Student: The target is a BolA family transcriptional regulator from Alphaproteobacteria: MQKPIETLIRTRLTKGLDLRYLQIENQSHLHAGHKAMQGVTHAETHFVLRLWAKEFESLSLVKQQRLVYGLLKDLMPQPIHALSLKIKSELDFSG

The starting antibody Fv, numbered sequentially along each chain, is: VH: EVQLLESGGGLVQPGGSLRLSCAASGFTLSSYAMAWVRQAPGKGLEWVSLLSRKGGKTYYADSVKGRFTISRDNSKNTLFLQMNRLRVEDTAVYFCVRYNSRGPFRIDLWGRGTLVTVSS VL: DIQMTQSPSTLSASVGDRVTMTCRASQTIVKVLAWYQQKPGKAPKLLIYQAYELQSGIPSRFSGSGSGTEFTLTISSLQPDDVATYYCQQLQNGFTFGLGTKVEIK

Structure prediction before any mutation:
Amino acid sequence: MQKPIETLIRTRLTKGLDLRYLQIENQSHLHAGHKAMQGVTHAETHFVLRLWAKEFESLSLVKQQRLVYGLLKDLMPQPIHALSLKIKSELDFSG
Amino acid sequence: EVQLLESGGGLVQPGGSLRLSCAASGFTLSSYAMAWVRQAPGKGLEWVSLLSRKGGKTYYADSVKGRFTISRDNSKNTLFLQMNRLRVEDTAVYFCVRYNSRGPFRIDLWGRGTLVTVSS
Amino acid sequence: DIQMTQSPSTLSASVGDRVTMTCRASQTIVKVLAWYQQKPGKAPKLLIYQAYELQSGIPSRFSGSGSGTEFTLTISSLQPDDVATYYCQQLQNGFTFGLGTKVEIK
């Protein structure tokens, strides 16, 4: 299976949340060549997640983040070294 | 009343260049993410390029990256697609499209299209 | 990028039939999927967004379903006006369309 960590993230979040959308961006390539990354056998260590779930509608941003981190807690800091959350009610291209 | 009107299509030789225009009426173009979608004769839809609502990000299909440039002129309420180094494979009707500003991301407005023919 | 495979490429049915067509993604999609109808010589028209939501003005005989990698557009009772080609589009990673399903009346 290509992208096993991305697949695992997607599976867990889909099981644990009623997602409206989920976009997973692997940013590990932006950190390739760092001394700490030498010898790493897989290039799935840095992610940005863009998502919204029904459970978020009643929660503050901090609680929304805690809910997501809770579902992925055992994957950090190994294999996921860094995880950034972009929680917005709609996937958009406002940038 | 709300509409998109493409222009600038035509016949061009391989290796040539063409600039498509898309005039928006009935709404402010810079309030929306905008895109180009093309359709070769008798074929399916192919996404080509997208310009973000604020204009800071551009996206291109691999088939056109490095050759096509999406841009807009807010004072003219017009979207553009500059097409360079055209190939026969770029022959298509090019649709200008608007994505919605609220709710789930989707194309909510299509232009009527403009035909680009790349032929010797 | 996410590849979209539509099937069947052509579907022939009688007026009144329930018809279904599928769109299969190369990786899991969470609901960010749309369906469009295109009649010959015309621009496409949005039917369904967010995999299940009917666009305003679209007849209720159209519906969307599915999850994960497989999504379905259903026409509950085929009408002559529904002769068209139907496309799915994923908007999760890239903006890829399927190749289309052409619907015909027998």

Tutor: Every structure and every effect on binding here is a computed judgement of a modelled interface, not a measurement.

Student: Would heavy F105W/I107L with light V32A disrupt binding to the target?

Tutor: No, it is predicted to enhance binding, and becomes the running best. The pose shifts: heavy F105 lay against target F93, whereas the larger tryptophan covers target R20, Y21 and L91 and hydrogen-bonds to the S89 backbone. Light 32 gives up target Y21, and heavy 107 has no lasting contact either way. Heavy R53 gains a salt bridge to target E90, and heavy Y99 a hydrogen bond to the target L91 backbone. No single replacement can take the credit.

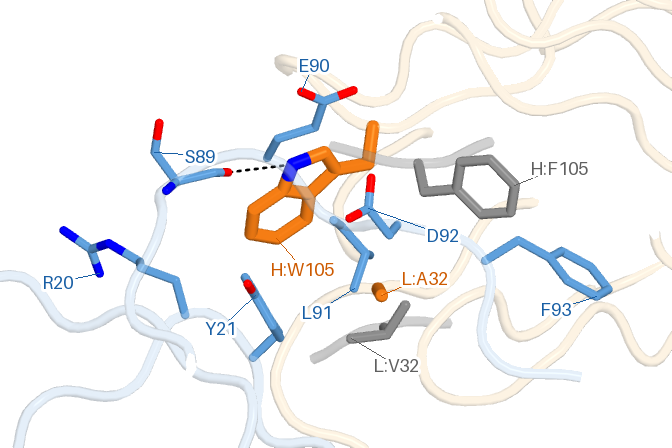
Heavy F105W and light V32A near target R20, Y21, L91 and F93, with old side chains gray, new ones orange and target residues blue. Only one of the repeated predictions is pictured each time, with dashes for its possible hydrogen bonds; some don't hold up in repeat predictions, and the text doesn't count them.

Student: What verdict would you give heavy Y59F/S101P with light V30A?

Tutor: Very unfavourable; predicted binding falls sharply, and no reliable pose emerges. Heavy Y59 hydrogen-bonded to the target F93 backbone, heavy S101 bonded to target E90 and L91, and light V30 rested on target L19, R20 and Y21. The replacements remove two hydroxyls, a backbone NH and some nonpolar surface, any of which might matter.

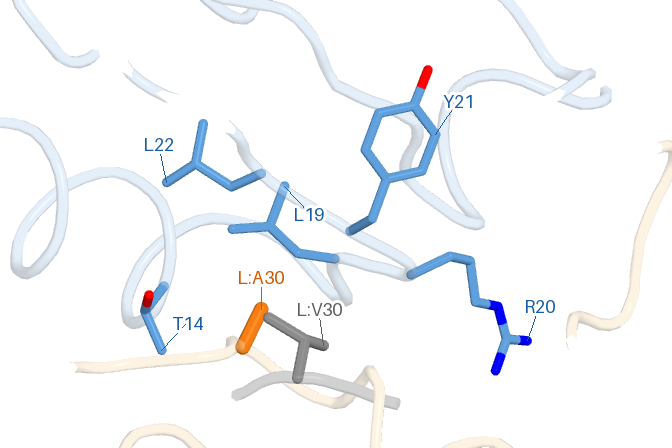
Light V30A beside target L19, R20 and Y21.

Student: Is the heavy Y99W variant a weaker or stronger partner?

Tutor: Much weaker, the prediction says. The tyrosine hydrogen-bonded to the target L91 backbone. Tryptophan is bulkier and lacks the hydroxyl, so it probably cannot keep that bond, though there is no trustworthy pose to check.

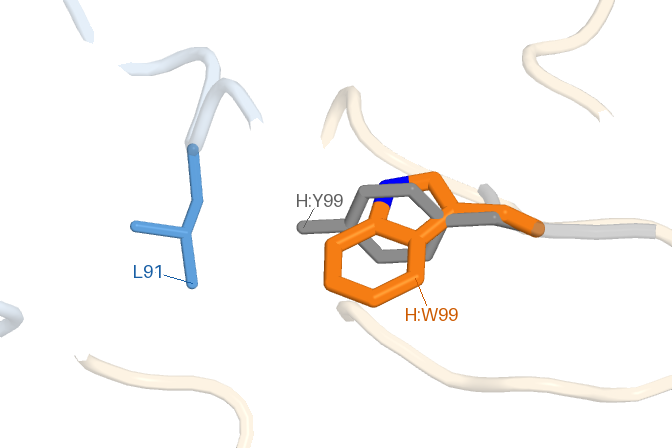
Heavy Y99W near target L91, with the variant laid onto the earlier pose.

Student: Would light T28E disrupt binding?

Tutor: No, modelled binding looks undisturbed. Threonine only grazed target R10, while the longer glutamate lies against it, and light K31 gains a salt bridge to target D18. These contacts bring no clear benefit, so the running best stands.

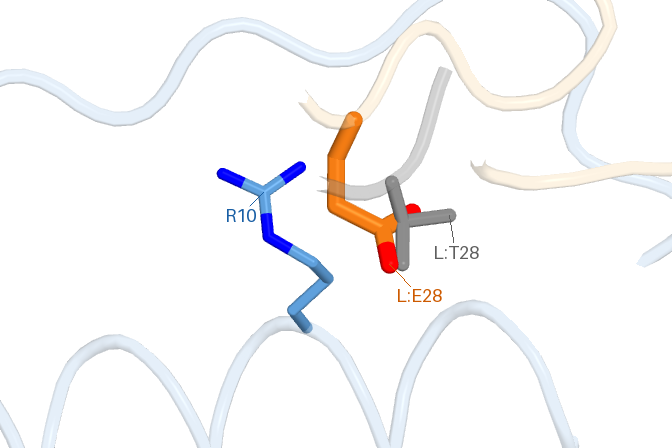
Light T28E beside target R10.

Student: How would you judge heavy S101R with light Q92N?

Tutor: Unfavourable; computed binding goes down. Heavy S101 hydrogen-bonded to target E90 and the L91 backbone, but arginine finds no steady partner. The pose moves, and heavy Y99 loses its bond too. Light N92 adds a bond to the target L22 backbone, so I suspect the bulky arginine, though it is not tested alone.

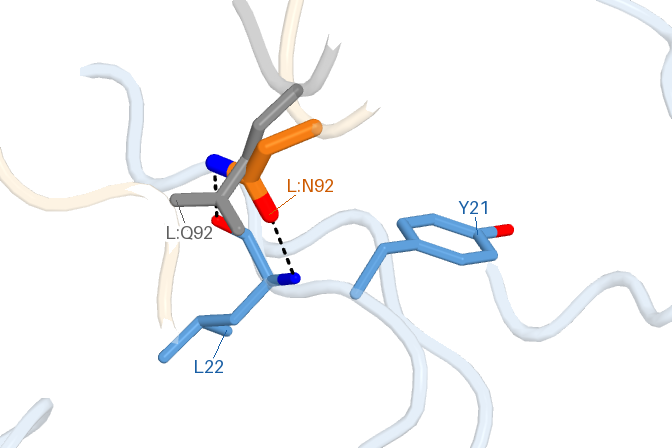
Light Q92N beside target Y21 and L22.

Student: Does heavy G103Y with light Y52D make a weaker or stronger partner?

Tutor: Stronger, by prediction, and this is the new running best. Neither position had a steady contact before. Heavy Y103 now lies against target R20, W52 and E57 and pairs backbone to backbone with S89, while light D52 forms a salt bridge with target R20. An arginine can welcome both an aromatic ring and an acid, so either replacement may contribute.

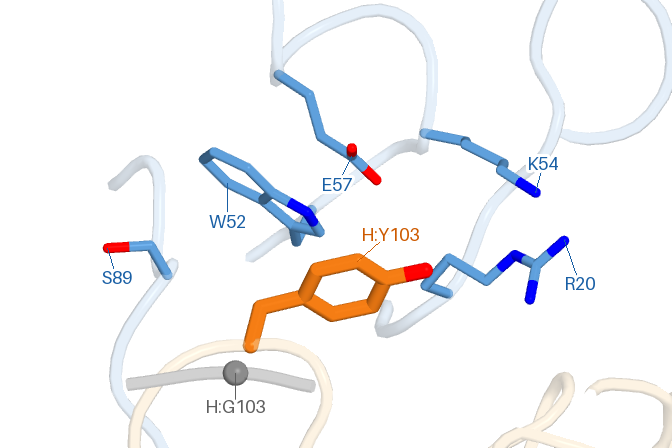
Heavy G103Y among target R20, W52, E57 and S89, with the old binder laid onto the new pose.

Student: Would heavy W105Y disrupt binding?

Tutor: No, predicted binding holds level. Tyrosine loses the contacts with target R20 and W52 but keeps Y21, L91 and the S89 backbone bond. An aromatic side chain able to donate a hydrogen bond may be enough here. The running best keeps tryptophan.

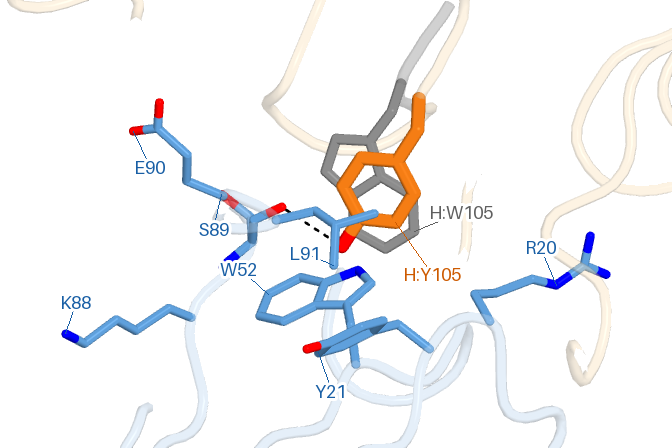
Heavy W105Y among target R20, Y21, W52, S89 and L91.

Student: What is your verdict on light L91S/Q92K/G94Q?

Tutor: Unfavourable; binding is expected to drop. Light Q92 touched target Y21 and hydrogen-bonded to the L22 backbone, and lysine does neither. Light 91 stays marginal, light Q94 reaches target F93, and heavy Y99 loses its bond to target L91. The lost bonds plausibly outweigh the added packing.

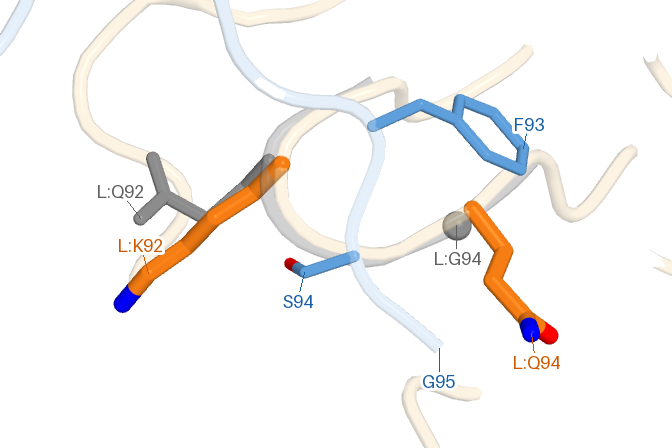
Light Q92K/G94Q with target F93, S94 and G95, the old binder laid onto the new pose.

Student: Is heavy Y59I with light V30E weaker or stronger?

Tutor: Apparently neither, in the model, so it is set aside. Heavy I59 keeps target F93 but drops D92. Light E30 adds a salt bridge to target R10 and contacts with Y21 and L22, while light D52 loses its bridge to target R20. Gains and losses may cancel.

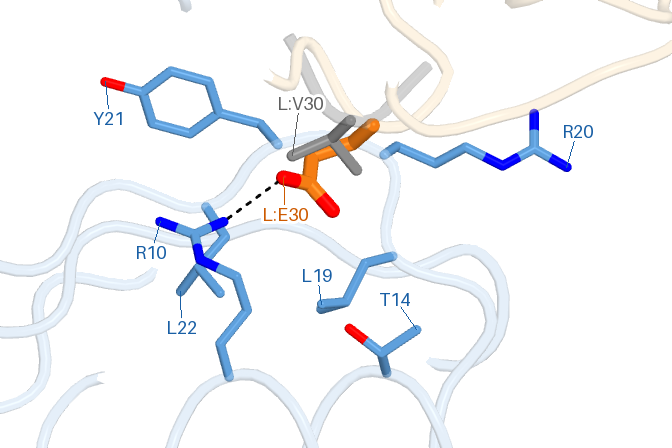
Light V30E near target R10 and L19 through L22.

Student: Would light G94Y disrupt binding?

Tutor: No, it enhances predicted binding and joins the running best. Glycine only brushed target F93 and G95, whereas tyrosine settles against F93. As this replacement comes alone, the likely reason is better cover for that nonpolar ring.

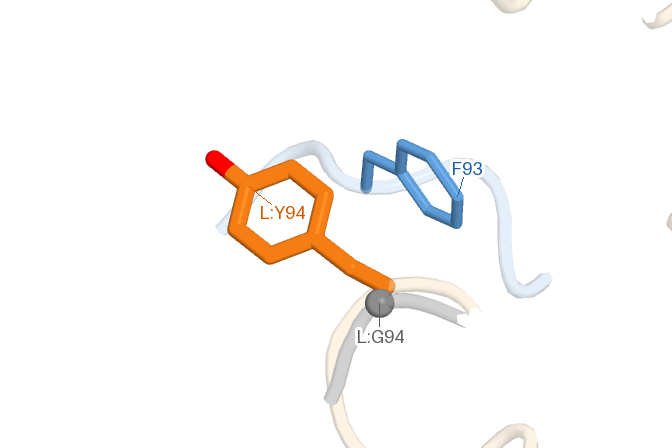
Light G94Y beside target F93.

Student: What verdict does light V30T/L91S get?

Tutor: Neutral; computed binding is flat, and neither is kept. Light V30 rested on target L19 and R20. Threonine, similar in shape but polar, hydrogen-bonds to the target R20 backbone and touches Y21 and L22. Light 91 hardly reaches target L91 with either side chain.

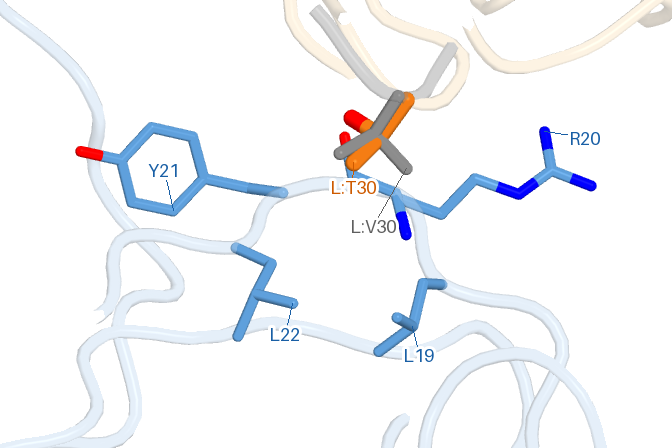
Light V30T beside target L19, R20, Y21 and L22.

Student: Is heavy S52G with light V30F/L91P a weaker or stronger partner?

Tutor: Neither, as predicted, so the running best stays. Light F30 extends valine's contacts to target Y21 and L22, heavy 52 loses a faint touch on target D92, and light 91 remains peripheral. New hydrogen bonds to target R20 may offset losing the heavy Y99 bond and the light K31 salt bridge.

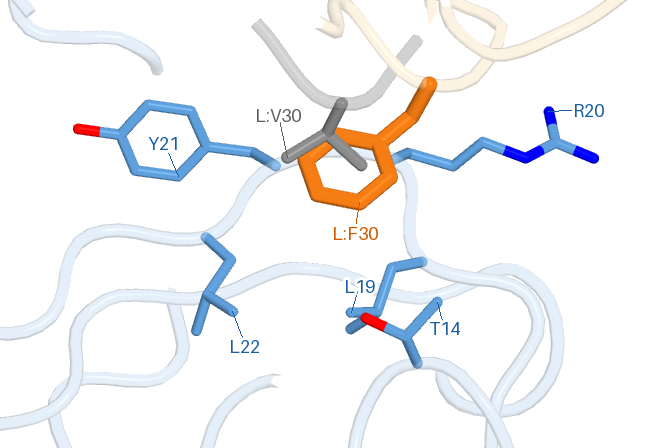
Light V30F near target T14 and L19 through L22.

Student: Would heavy R102K disrupt binding?

Tutor: No, binding looks unchanged in the model. Both side chains lie against target E90, and both are long and positive, which suits an acidic neighbour. Arginine stays.

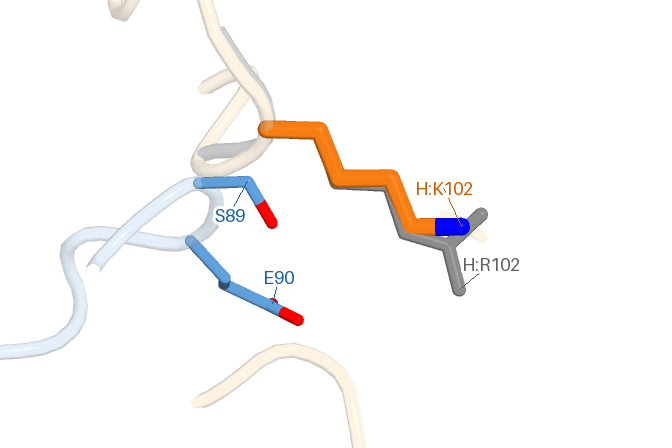
Heavy R102K beside target S89 and E90.

Student: What verdict would you give heavy Y99D?

Tutor: Very unfavourable; predicted binding drops steeply. Tyrosine both leaned on target L91 and hydrogen-bonded to its backbone, while aspartate makes no lasting contact. Heavy S101 also loses its packing against target E90. Since tryptophan fares badly too, the site seems to need tyrosine's particular reach and hydroxyl.

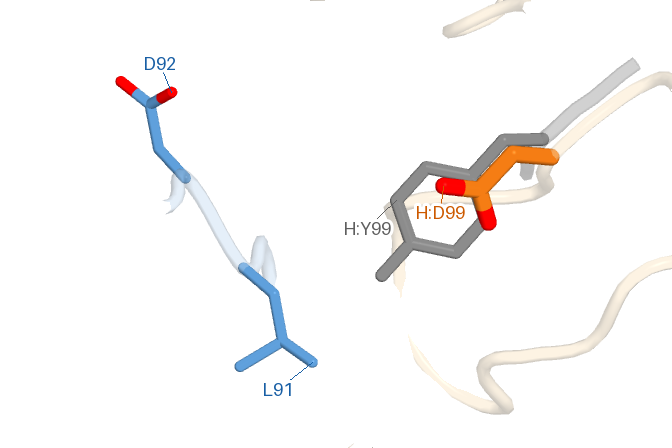
Heavy Y99D near target L91 and D92.

Student: Is the light E53D variant weaker or stronger?

Tutor: Neither, it appears from the prediction. Glutamate formed salt bridges with target R20 and K54, and the shorter aspartate keeps only the first. The bridge to target K54 therefore looks dispensable, though the running best retains glutamate.

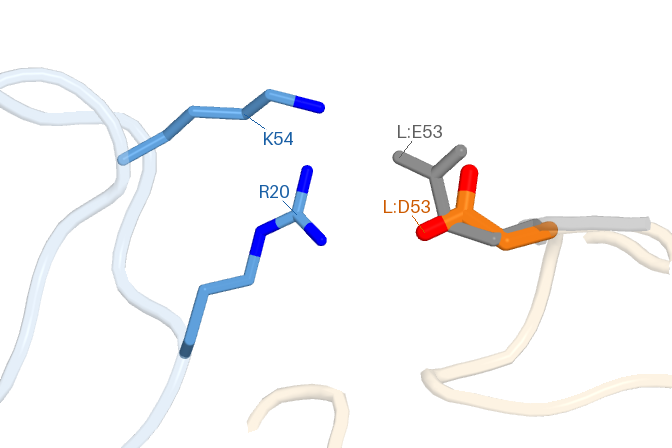
Light E53D near target R20 and K54.

Student: Would heavy G55D with light V30T disrupt binding?

Tutor: No, expected binding is about the same, and neither is carried forward. Heavy 55, previously out of contact, now puts a negative charge near target D92. Any repulsion may be balanced by new hydrogen bonds, including heavy S52 to target D92 and light T30 to the target R20 backbone.

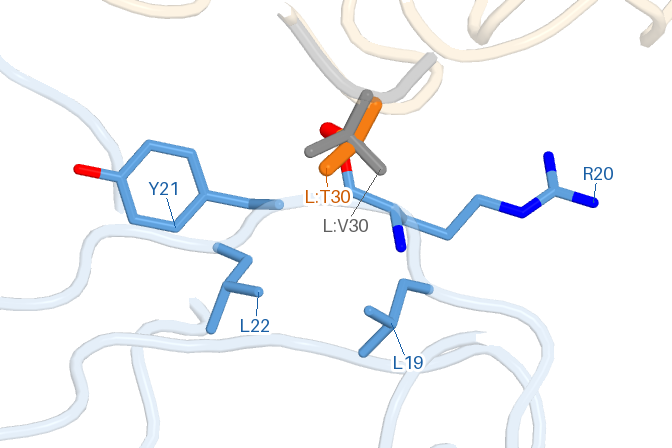
Light V30T alongside target L19 through L22.

Student: How would you judge heavy L50R/Y103D with light F95R?

Tutor: Very unfavourable; modelled binding falls a long way. Heavy L50 and light F95 both pressed against target F93. Neither arginine keeps that packing, although heavy R50 bonds to its backbone. Heavy D103 loses all the tyrosine's contacts, and the shifted pose breaks bonds to target E90 and L91. Charges seem poor substitutes for these packing residues, but the blame cannot be divided.

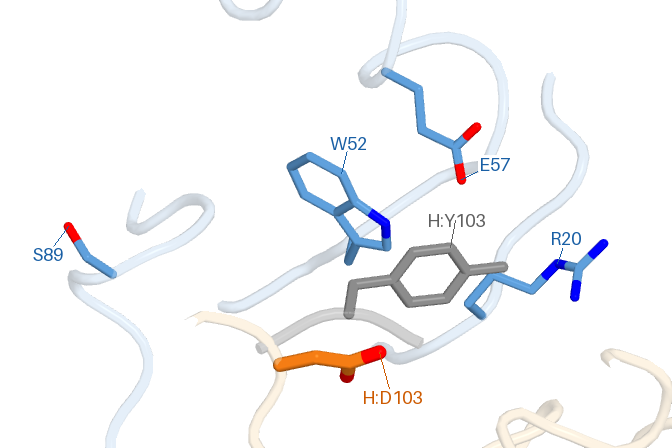
Heavy Y103D with target R20, W52, E57 and S89.

Student: Is heavy K54N with light V30T/L91S a weaker or stronger partner?

Tutor: Weaker, by prediction. Light T30 trades valine's packing for a bond to the target R20 backbone, light S91 drifts out of contact, and heavy Y99 loses its bond to target L91. The light pair alone was neutral, which points to heavy K54N or the combination. Heavy 54 has no steady contact either way, so the contacts leave its role unexplained.

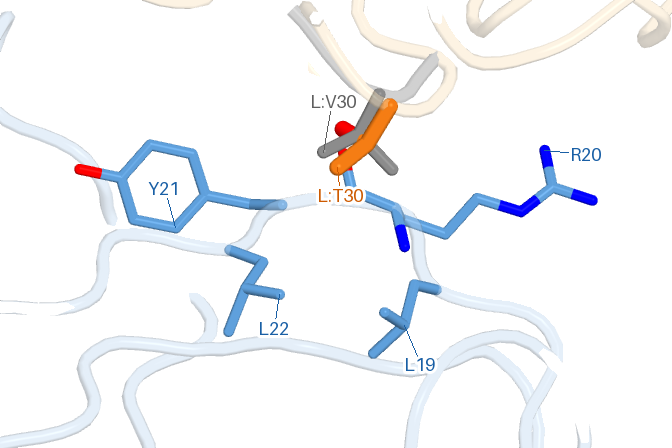
Light V30T near target L19, R20, Y21 and L22.

Student: Which design is best overall?

Tutor: The one carrying heavy G103Y/F105W/I107L and light V32A/Y52D/G94Y. It is predicted to bind far better than the start, with moderate confidence in its interface. Its sequence is: VH: EVQLLESGGGLVQPGGSLRLSCAASGFTLSSYAMAWVRQAPGKGLEWVSLLSRKGGKTYYADSVKGRFTISRDNSKNTLFLQMNRLRVEDTAVYFCVRYNSRYPWRLDLWGRGTLVTVSS VL: DIQMTQSPSTLSASVGDRVTMTCRASQTIVKALAWYQQKPGKAPKLLIYQADELQSGIPSRFSGSGSGTEFTLTISSLQPDDVATYYCQQLQNYFTFGLGTKVEIK

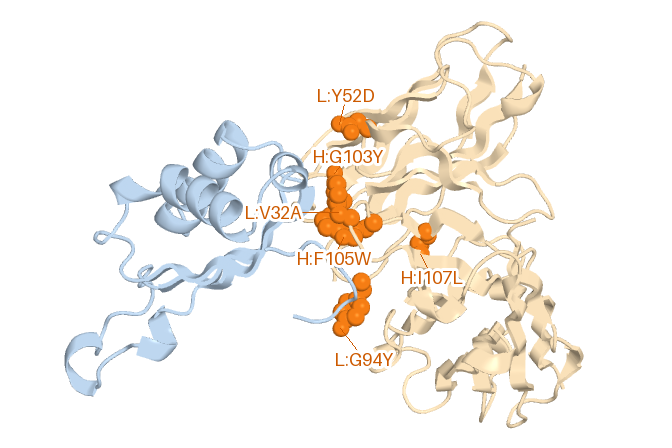
The final complex, with the target pale blue, the binder pale orange and side chains that differ from the start as orange spheres.

Student: What does this target want from a binder?

Tutor: The predictions favour a heavy CDR3 that hydrogen-bonds along target S89 to L91. That means tyrosine at heavy 99, a small polar serine at heavy 101, tyrosine at heavy 103, and tryptophan or tyrosine at heavy 105. They favour nonpolar and aromatic cover for target F93, from heavy L50 and Y59 and light Y94 and F95. Around target R20 they favour rings together with acids at light 52 and 53, while light Q92 holds the nearby target L22 backbone.

Light 30 accepts varied side chains, and conservative swaps at heavy 102 and light 53 change little. The clearest thing to avoid is replacing heavy Y99. On the less direct evidence of combined replacements, the predictions also disfavour proline or arginine at heavy 101, lysine at light 92, and charges in place of the packing residues at heavy 50, heavy 103 and light 95.